Mutations in a nanobody directed at a halobacterial output domain

The surface that the nanobody covers on its target, a halobacterial output domain-containing protein from Halorientalis, consists mainly of β-strands, bordered by loop and helix residues. It combines accessible backbone and hydrophobic side chains with polar and charged groups. All structures and outcomes here are computed predictions, and none has been tested by experiment.

Target sequence: MTPPDDREVAYDAETGTYRTSYDPSTQNPSIRVLEAVGAVRDAEPTTLDPLDEYVDPDALDHVFGPTTEKSGVHGSLSFNYEGLLVVVHSDGEIELREQV

Starting nanobody: QVQLQESGGGLVQAGGSLRLSCAASGRTISDFSMGWYRQAPGKEREFVATILYDGSTEYADSVKGRFTISRDNAKNTVYLQMNSLKPEDTAVYYCAAHDSRRGAFLIDDPESYDYWGQGTQVTVSS

Predicted starting complex, target first:
Amino acid sequence: MTPPDDREVAYDAETGTYRTSYDPSTQNPSIRVLEAVGAVRDAEPTTLDPLDEYVDPDALDHVFGPTTEKSGVHGSLSFNYEGLLVVVHSDGEIELREQV
Amino acid sequence: QVQLQESGGGLVQAGGSLRLSCAASGRTISDFSMGWYRQAPGKEREFVATILYDGSTEYADSVKGRFTISRDNAKNTVYLQMNSLKPEDTAVYYCAAHDSRRGAFLIDDPESYDYWGQGTQVTVSS
Repeated sequence: MTPPDDREVAYDAETGTYRTSYDPSTQNPSIRVLEAVGAVRDAEPTTLDPLDEYVDPDALDHVFGPTTEKSGVHGSLSFNYEGLLVVVHSDGEIELREQV
Repeated sequence: QVQLQESGGGLVQAGGSLRLSCAASGRTISDFSMGWYRQAPGKEREFVATILYDGSTEYADSVKGRFTISRDNAKNTVYLQMNSLKPEDTAVYYCAAHDSRRGAFLIDDPESYDYWGQGTQVTVSS
């Protein structure tokens, strides 16, 4: 059995939402956002617009990525990227919605 | 500019319900992500709920399943339906707006919101 692919992006047709996750204790969300958007757009992440034109990826990773001393980070960050509304949650959920 | 005015607060028994309204004027709320925050005496202002400009919703864990945010673009109004109220829900509730054209924002950081209402008191008695 292959290991679960937590990079997989699932589509919820009832809400029109693509959903994926990252592990906030070990992974930077900026990388996962690029991978997830690439999957939704059927594009290699390197062909996407630079993420830093839409959100500060170092700030995103600092607030929502692995920390060495801080705990209890709660929150969600929203931004537009590649025609999607992206929401990153501190619990490791990422949502992507087509802009209509 | 946008002006926000909350209403619907009051005194309610634990287990009861209230519906808060936030009427906006100046601009249409369809251009905004709209949120509710609350502040209890001696505490920091706390995120409650946000409805993003595309209609998707986010809630604080403490209110999930009990509170529902919604909006009516035709009335330029955002609502917070509060059910199963508890004494710890006692606070001044503020409506806030983030202009969706300003790019990224932290949904549960009050500094990310551009406009604020004056607040409405909700008191939940045991």

Residues are numbered sequentially along each chain, not by an antibody convention. Each round mutates the parent sequence, meaning the best design so far, and a mutation is carried forward only if it improves on that parent.

Round 1 makes L106V in CDR3, and the variant scores below the parent sequence. The binder's Leu106 rests against the target's Phe64 and Leu77, whereas with valine the model finds no reliable placement for the nanobody. Valine is also hydrophobic but is shorter, and may not reach these residues.

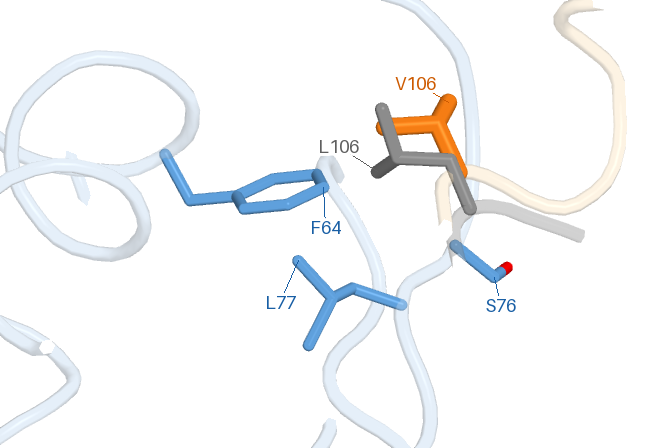
L106V beside the target's Phe64, Ser76 and Leu77, with the old side chain in gray, the new one in orange and target residues in blue. Each close-up shows one of several predicted models, with close polar atoms joined by dashes; a bond that most other predictions lack is treated as absent in the text.

In round 2, F105P in CDR3 is disfavored by the calculation. The backbone of the binder's Phe105 hydrogen-bonds to that of the target's Ser78, and the variant has no dependable bound structure. Proline lacks an amide hydrogen and restricts the backbone, which probably interferes with this strand-like pairing.

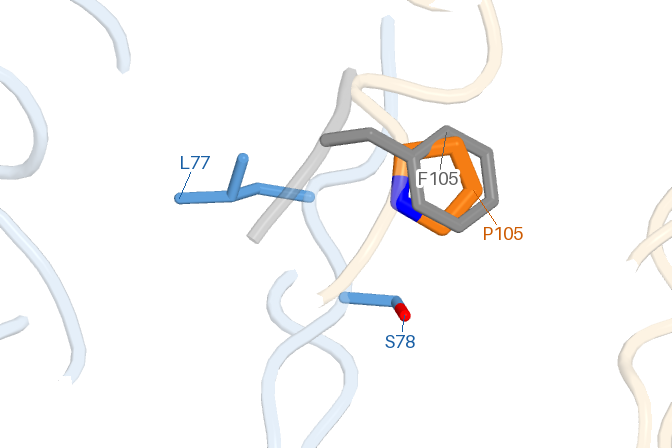
F105P, overlaid on the parent's pose, with the target's Leu77 and Ser78.

Round 3 introduces E58N in CDR2, giving a poorer predicted binder. The binder's Glu58 hydrogen-bonds to the target's His89 but also lies near the like-charged Glu95. Asparagine removes that charge, yet the docking becomes uncertain, perhaps because a shorter side chain cannot reach the histidine.

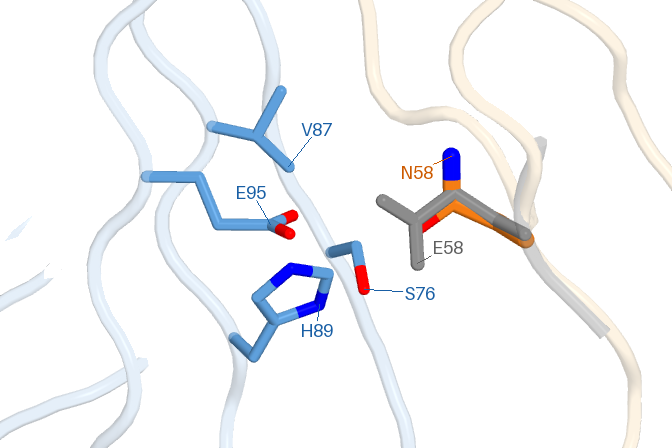
E58N with the target's Ser76, Val87, His89 and Glu95.

D108I, the CDR3 mutation of round 4, is inferior by the score. The binder's Asp108 lies against the target's Gly75 and hydrogen-bonds to the backbone of Ser76. The isoleucine side chain cannot form such a bond, which may be why no well-defined complex emerges.

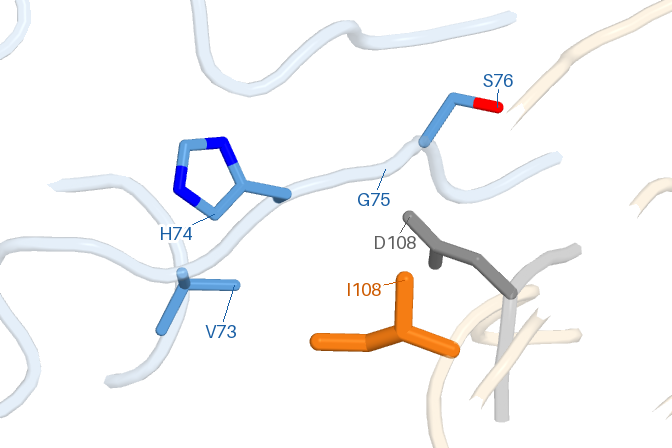
D108I with the target's Val73, His74, Gly75 and Ser76.

Round 5 tests D108A, which is less likely to bind, by the model. Alanine cuts the side chain back to a methyl group, and the contacts with the target's Gly75 and Ser76 can no longer be assigned. Excess bulk therefore seems insufficient to explain the results at this position.

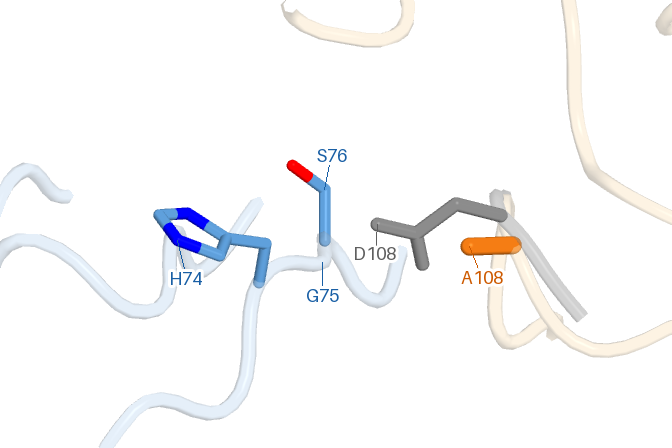
D108A next to the target's His74, Gly75 and Ser76.

The calculation disfavors D54E, made in CDR2 in round 6. The binder's Asp54 touches the target's Leu85 and forms a salt bridge with Arg97. Glutamate keeps the charge but adds a methylene group, and the nanobody's position becomes unreliable. The site may depend on where the carboxylate sits as well as on its charge.

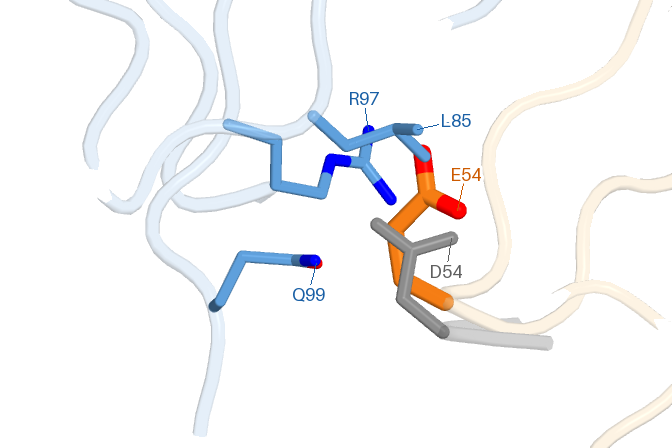
D54E with the target's Leu85, Arg97 and Gln99.

In round 7, D108G scores below the parent sequence. Glycine leaves no side chain to meet the target's Gly75 and Ser76, and the bound arrangement is unresolved. Loss of the polar group is a plausible cause, possibly compounded by a more flexible CDR3.

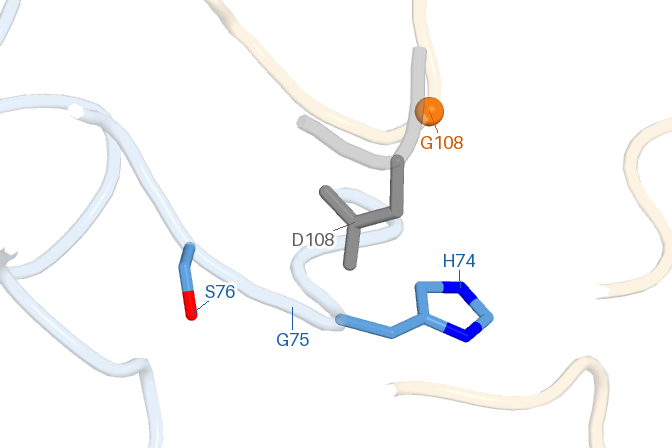
D108G alongside the target's His74, Gly75 and Ser76.

Round 8 makes D108F, and the result is a poorer predicted binder. An aromatic ring replaces the group that bonds to the target's Ser76 backbone, and no trustworthy complex is obtained. Added hydrophobic surface apparently does not substitute for that polar contact.

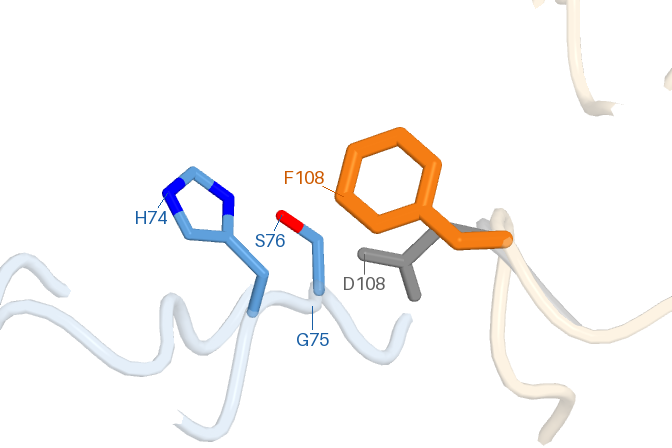
D108F near the target's His74, Gly75 and Ser76.

S100L, in CDR3, is inferior by the score in round 9. The binder's Ser100 only grazes the target's Asn80, yet the leucine variant cannot be placed with any certainty. So marginal a contact does not explain the result.

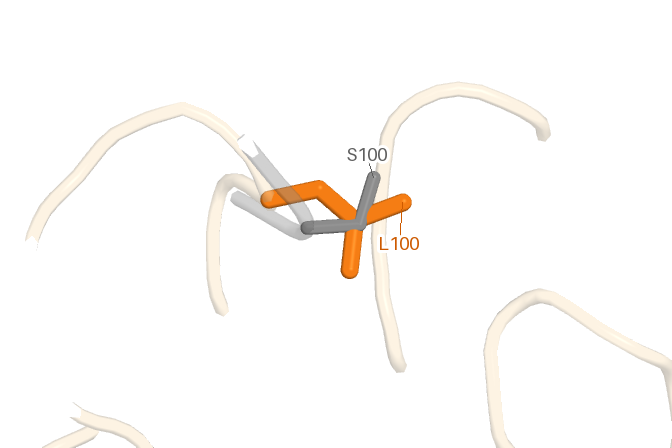
S100L, overlaid on the parent's pose, with no target residue close enough to be drawn.

Round 10 introduces A104Y in CDR3, which the calculation disfavors. The binder's small Ala104 fits against the target's Val55 and Phe79, while the tyrosine variant has no settled binding mode. Although these neighbors are hydrophobic, they may leave too little room for a ring.

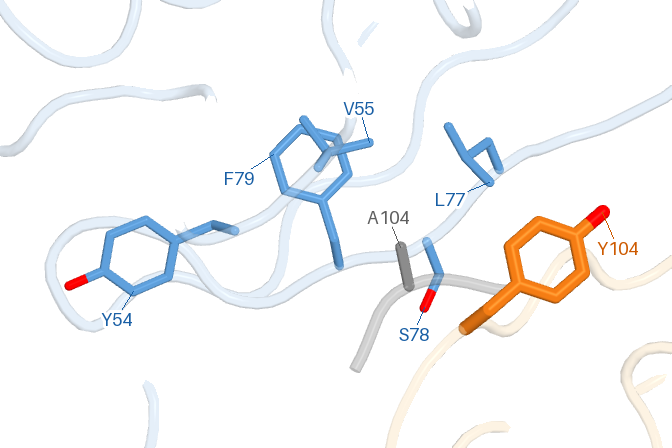
A104Y, overlaid on the parent's pose, with the target's Tyr54, Val55, Leu77, Ser78 and Phe79.

With F105Q in round 11, the nanobody is less likely to bind, by the model. Glutamine could in principle keep the parent's backbone bond to the target's Ser78, but the predicted complex is unreliable. That bond alone does not account for the outcome, and the side chain's hydrophobic character may also matter.

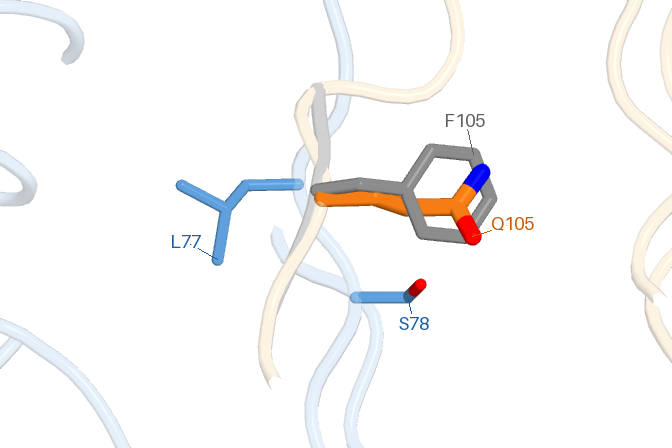
F105Q with the target's Leu77 and Ser78.

Round 12 tests A104H, which scores below the parent sequence. The fit of alanine against the target's Val55 and Phe79 gives way to an ill-defined interface. Histidine, like tyrosine, is much larger and more polar than alanine, so both results suggest a confined, nonpolar site.

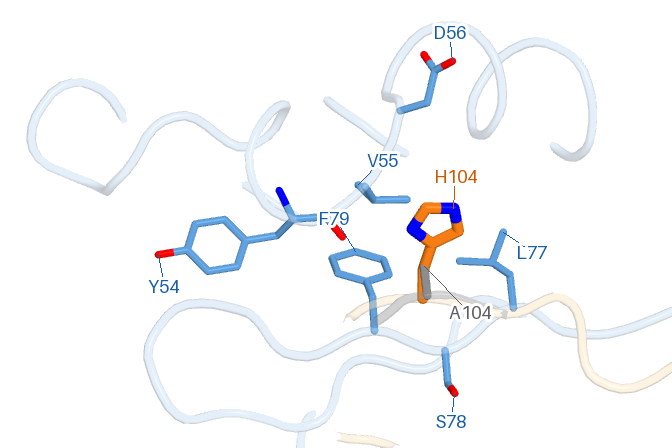
A104H among the target's Tyr54, Val55, Asp56, Leu77, Ser78 and Phe79.

F105I yields a poorer predicted binder in round 13. The model no longer supports a definite pose, so the backbone pairing with the target's Ser78 cannot be confirmed. Hydrophobicity alone appears insufficient, and isoleucine's branch at the β-carbon may crowd the neighboring backbone.

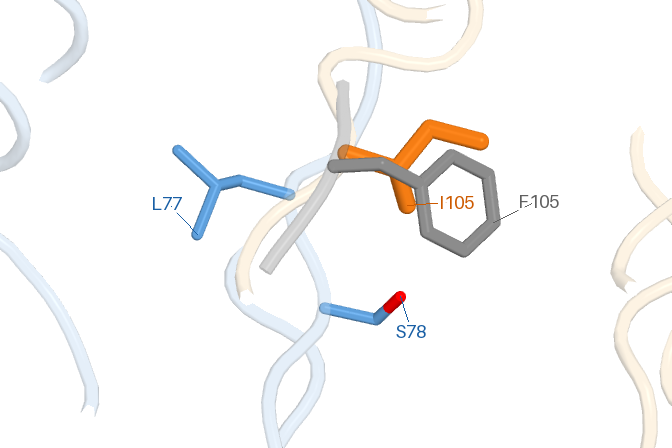
F105I beside the target's Leu77 and Ser78.

In round 14, D108S is disfavored by the calculation. Serine is polar, but the variant gives no credible structure in which it takes over aspartate's contacts with the target's Gly75 and Ser76. Its hydroxyl may lack the reach or geometry that the hydrogen bond requires.

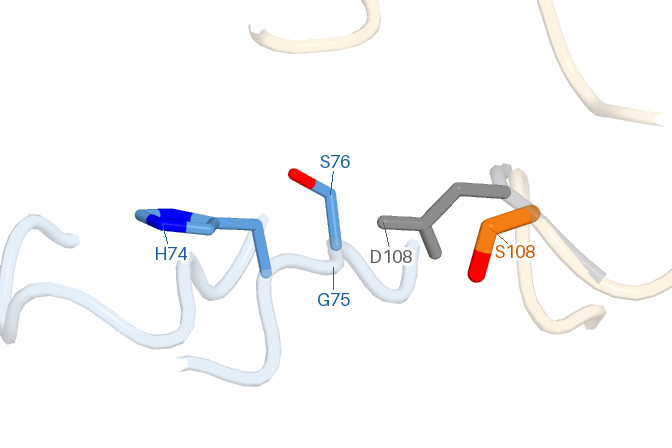
D108S with the target's His74, Gly75 and Ser76.

Round 15 makes S112Y in CDR3, and the variant is inferior by the score. The binder's Ser112 has no consistent contact with the target, yet tyrosine leaves the docking in doubt. The contacts offer no explanation, though an effect on the loop's conformation is possible.

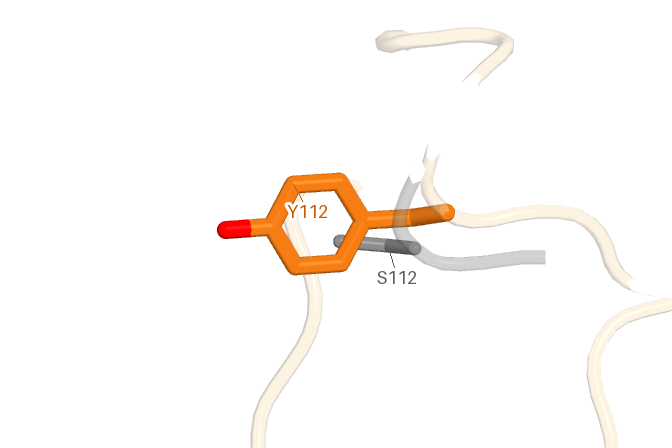
S112Y, with no target residue near enough to be shown.

S56N, placed in CDR2 in round 16, scores below the parent sequence. The binder's Ser56 sits against the target's Arg97, which also forms the salt bridge with the binder's Asp54. With asparagine the interface is not clearly defined, possibly because the larger side chain crowds this arrangement.

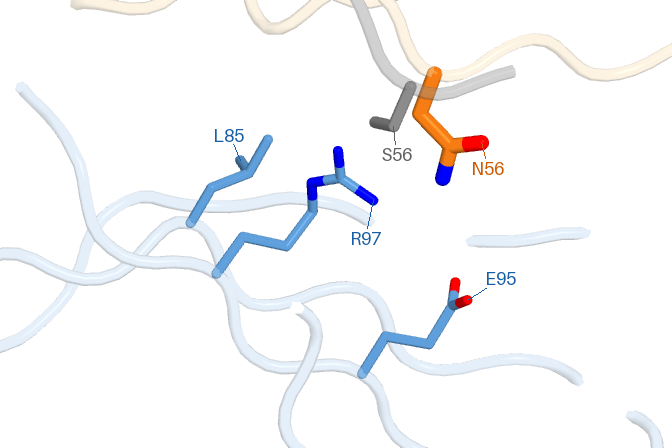
S56N with the target's Leu85, Glu95 and Arg97.

Round 17 introduces E58D, which is less likely to bind, by the model. Aspartate retains the negative charge, but no firm pose preserves the parent's bond to the target's His89. Together with E58N, this suggests that side-chain length matters here whether or not the charge is kept.

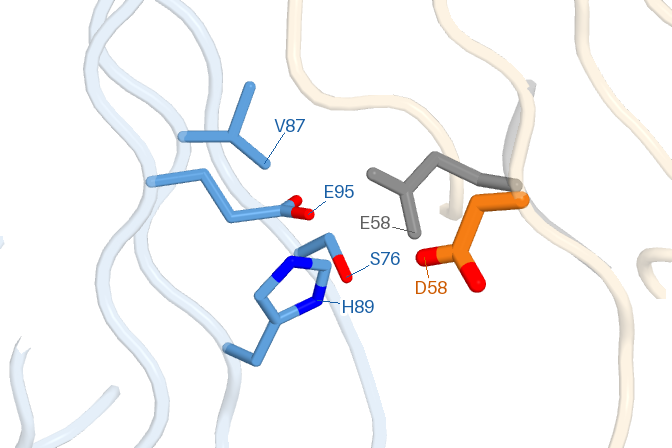
E58D, overlaid on the parent's pose, with the target's Ser76, Val87, His89 and Glu95.

In round 18, D108N scores far above the parent sequence, until now the starting nanobody, and is carried forward. Like aspartate, the binder's Asn108 lies against the target's Gly75 and hydrogen-bonds to the Ser76 backbone. Elsewhere, the binder's Tyr53 loses its packing against the target's Gln99. No new contact accounts for the large gain, so the reason must be inferred. Asparagine has nearly the shape of aspartate, which distinguishes it from isoleucine, alanine, glycine, phenylalanine and serine. It is also neutral and can donate hydrogen bonds, so it may be easier to bury and better suited to nearby backbone carbonyls.

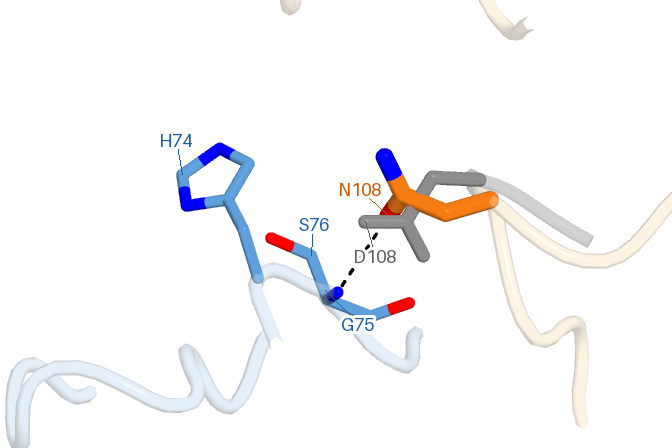
D108N beside the target's His74, Gly75 and Ser76.

Round 19 adds F105L, which is favored by the calculation over the new parent sequence and is retained. The binder's Leu105 keeps the backbone hydrogen bond that phenylalanine makes with the target's Ser78, so the contacts do not explain the gain. Leucine and phenylalanine are both hydrophobic, unbranched at the β-carbon and equipped with an amide hydrogen, a combination that glutamine, isoleucine and proline each lack. The smaller leucine may fit more easily, although it alone is tested in the presence of Asn108.

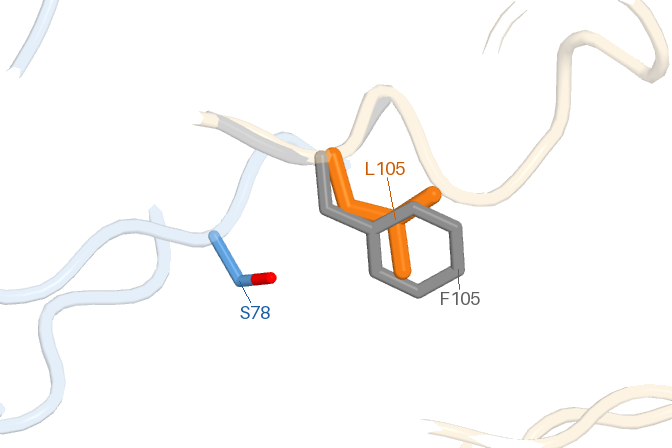
F105L with the target's Ser78.

The best design overall carries D108N and F105L. It is a far better predicted binder than the starting nanobody, and its interface is modelled with confidence.

Final nanobody: QVQLQESGGGLVQAGGSLRLSCAASGRTISDFSMGWYRQAPGKEREFVATILYDGSTEYADSVKGRFTISRDNAKNTVYLQMNSLKPEDTAVYYCAAHDSRRGALLINDPESYDYWGQGTQVTVSS

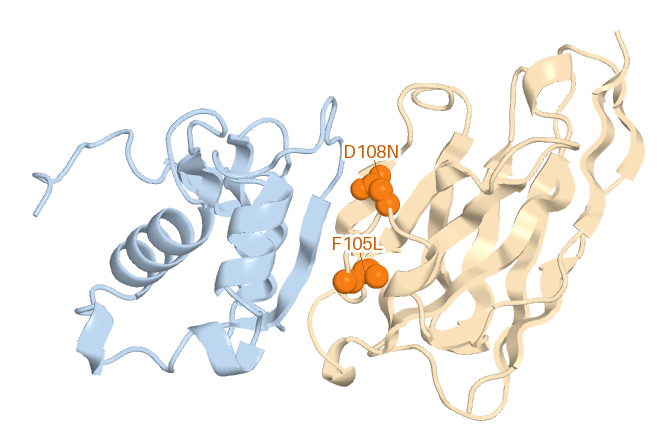
The whole final complex, with the target in pale blue, the binder in pale orange and the side chains that differ from the start, Leu105 and Asn108, as orange spheres.

Against this target, the predictions favor a CDR3 that pairs along a β-strand, with the backbones of the binder's Leu105 and Ile107 bonded to the target's Ser78 and Ser76. Binder position 105 does best with leucine, and position 106 prefers leucine to valine against the target's Phe64 and Leu77. Position 104 suits a small residue such as alanine, which meets the target's Leu77 in the final model. At binder position 108, the source of the largest predicted gain, the preference is for asparagine's neutral amide against the target's Gly75 and Ser76 backbone.

In CDR2, the predictions favor keeping the starting residues wherever changes are tested. The binder's Asp54 and Ser56 engage the target's Arg97 in the final model, through a salt bridge and a hydrogen bond respectively, while the binder's unvaried Leu52 and Tyr53 cover the target's Leu85. Tyr53 also hydrogen-bonds to the target's Asn80 and Gln99. The binder's Glu58 is preferred to shorter residues, although its bond to the target's His89 is absent from the final model, leaving the reason uncertain. The changes to avoid in the binder, by these predictions, are rings at 104, proline, glutamine or isoleucine at 105, very small or hydrophobic residues at 108, larger side chains at 54 and 56, and bulky replacements for Ser100 and Ser112.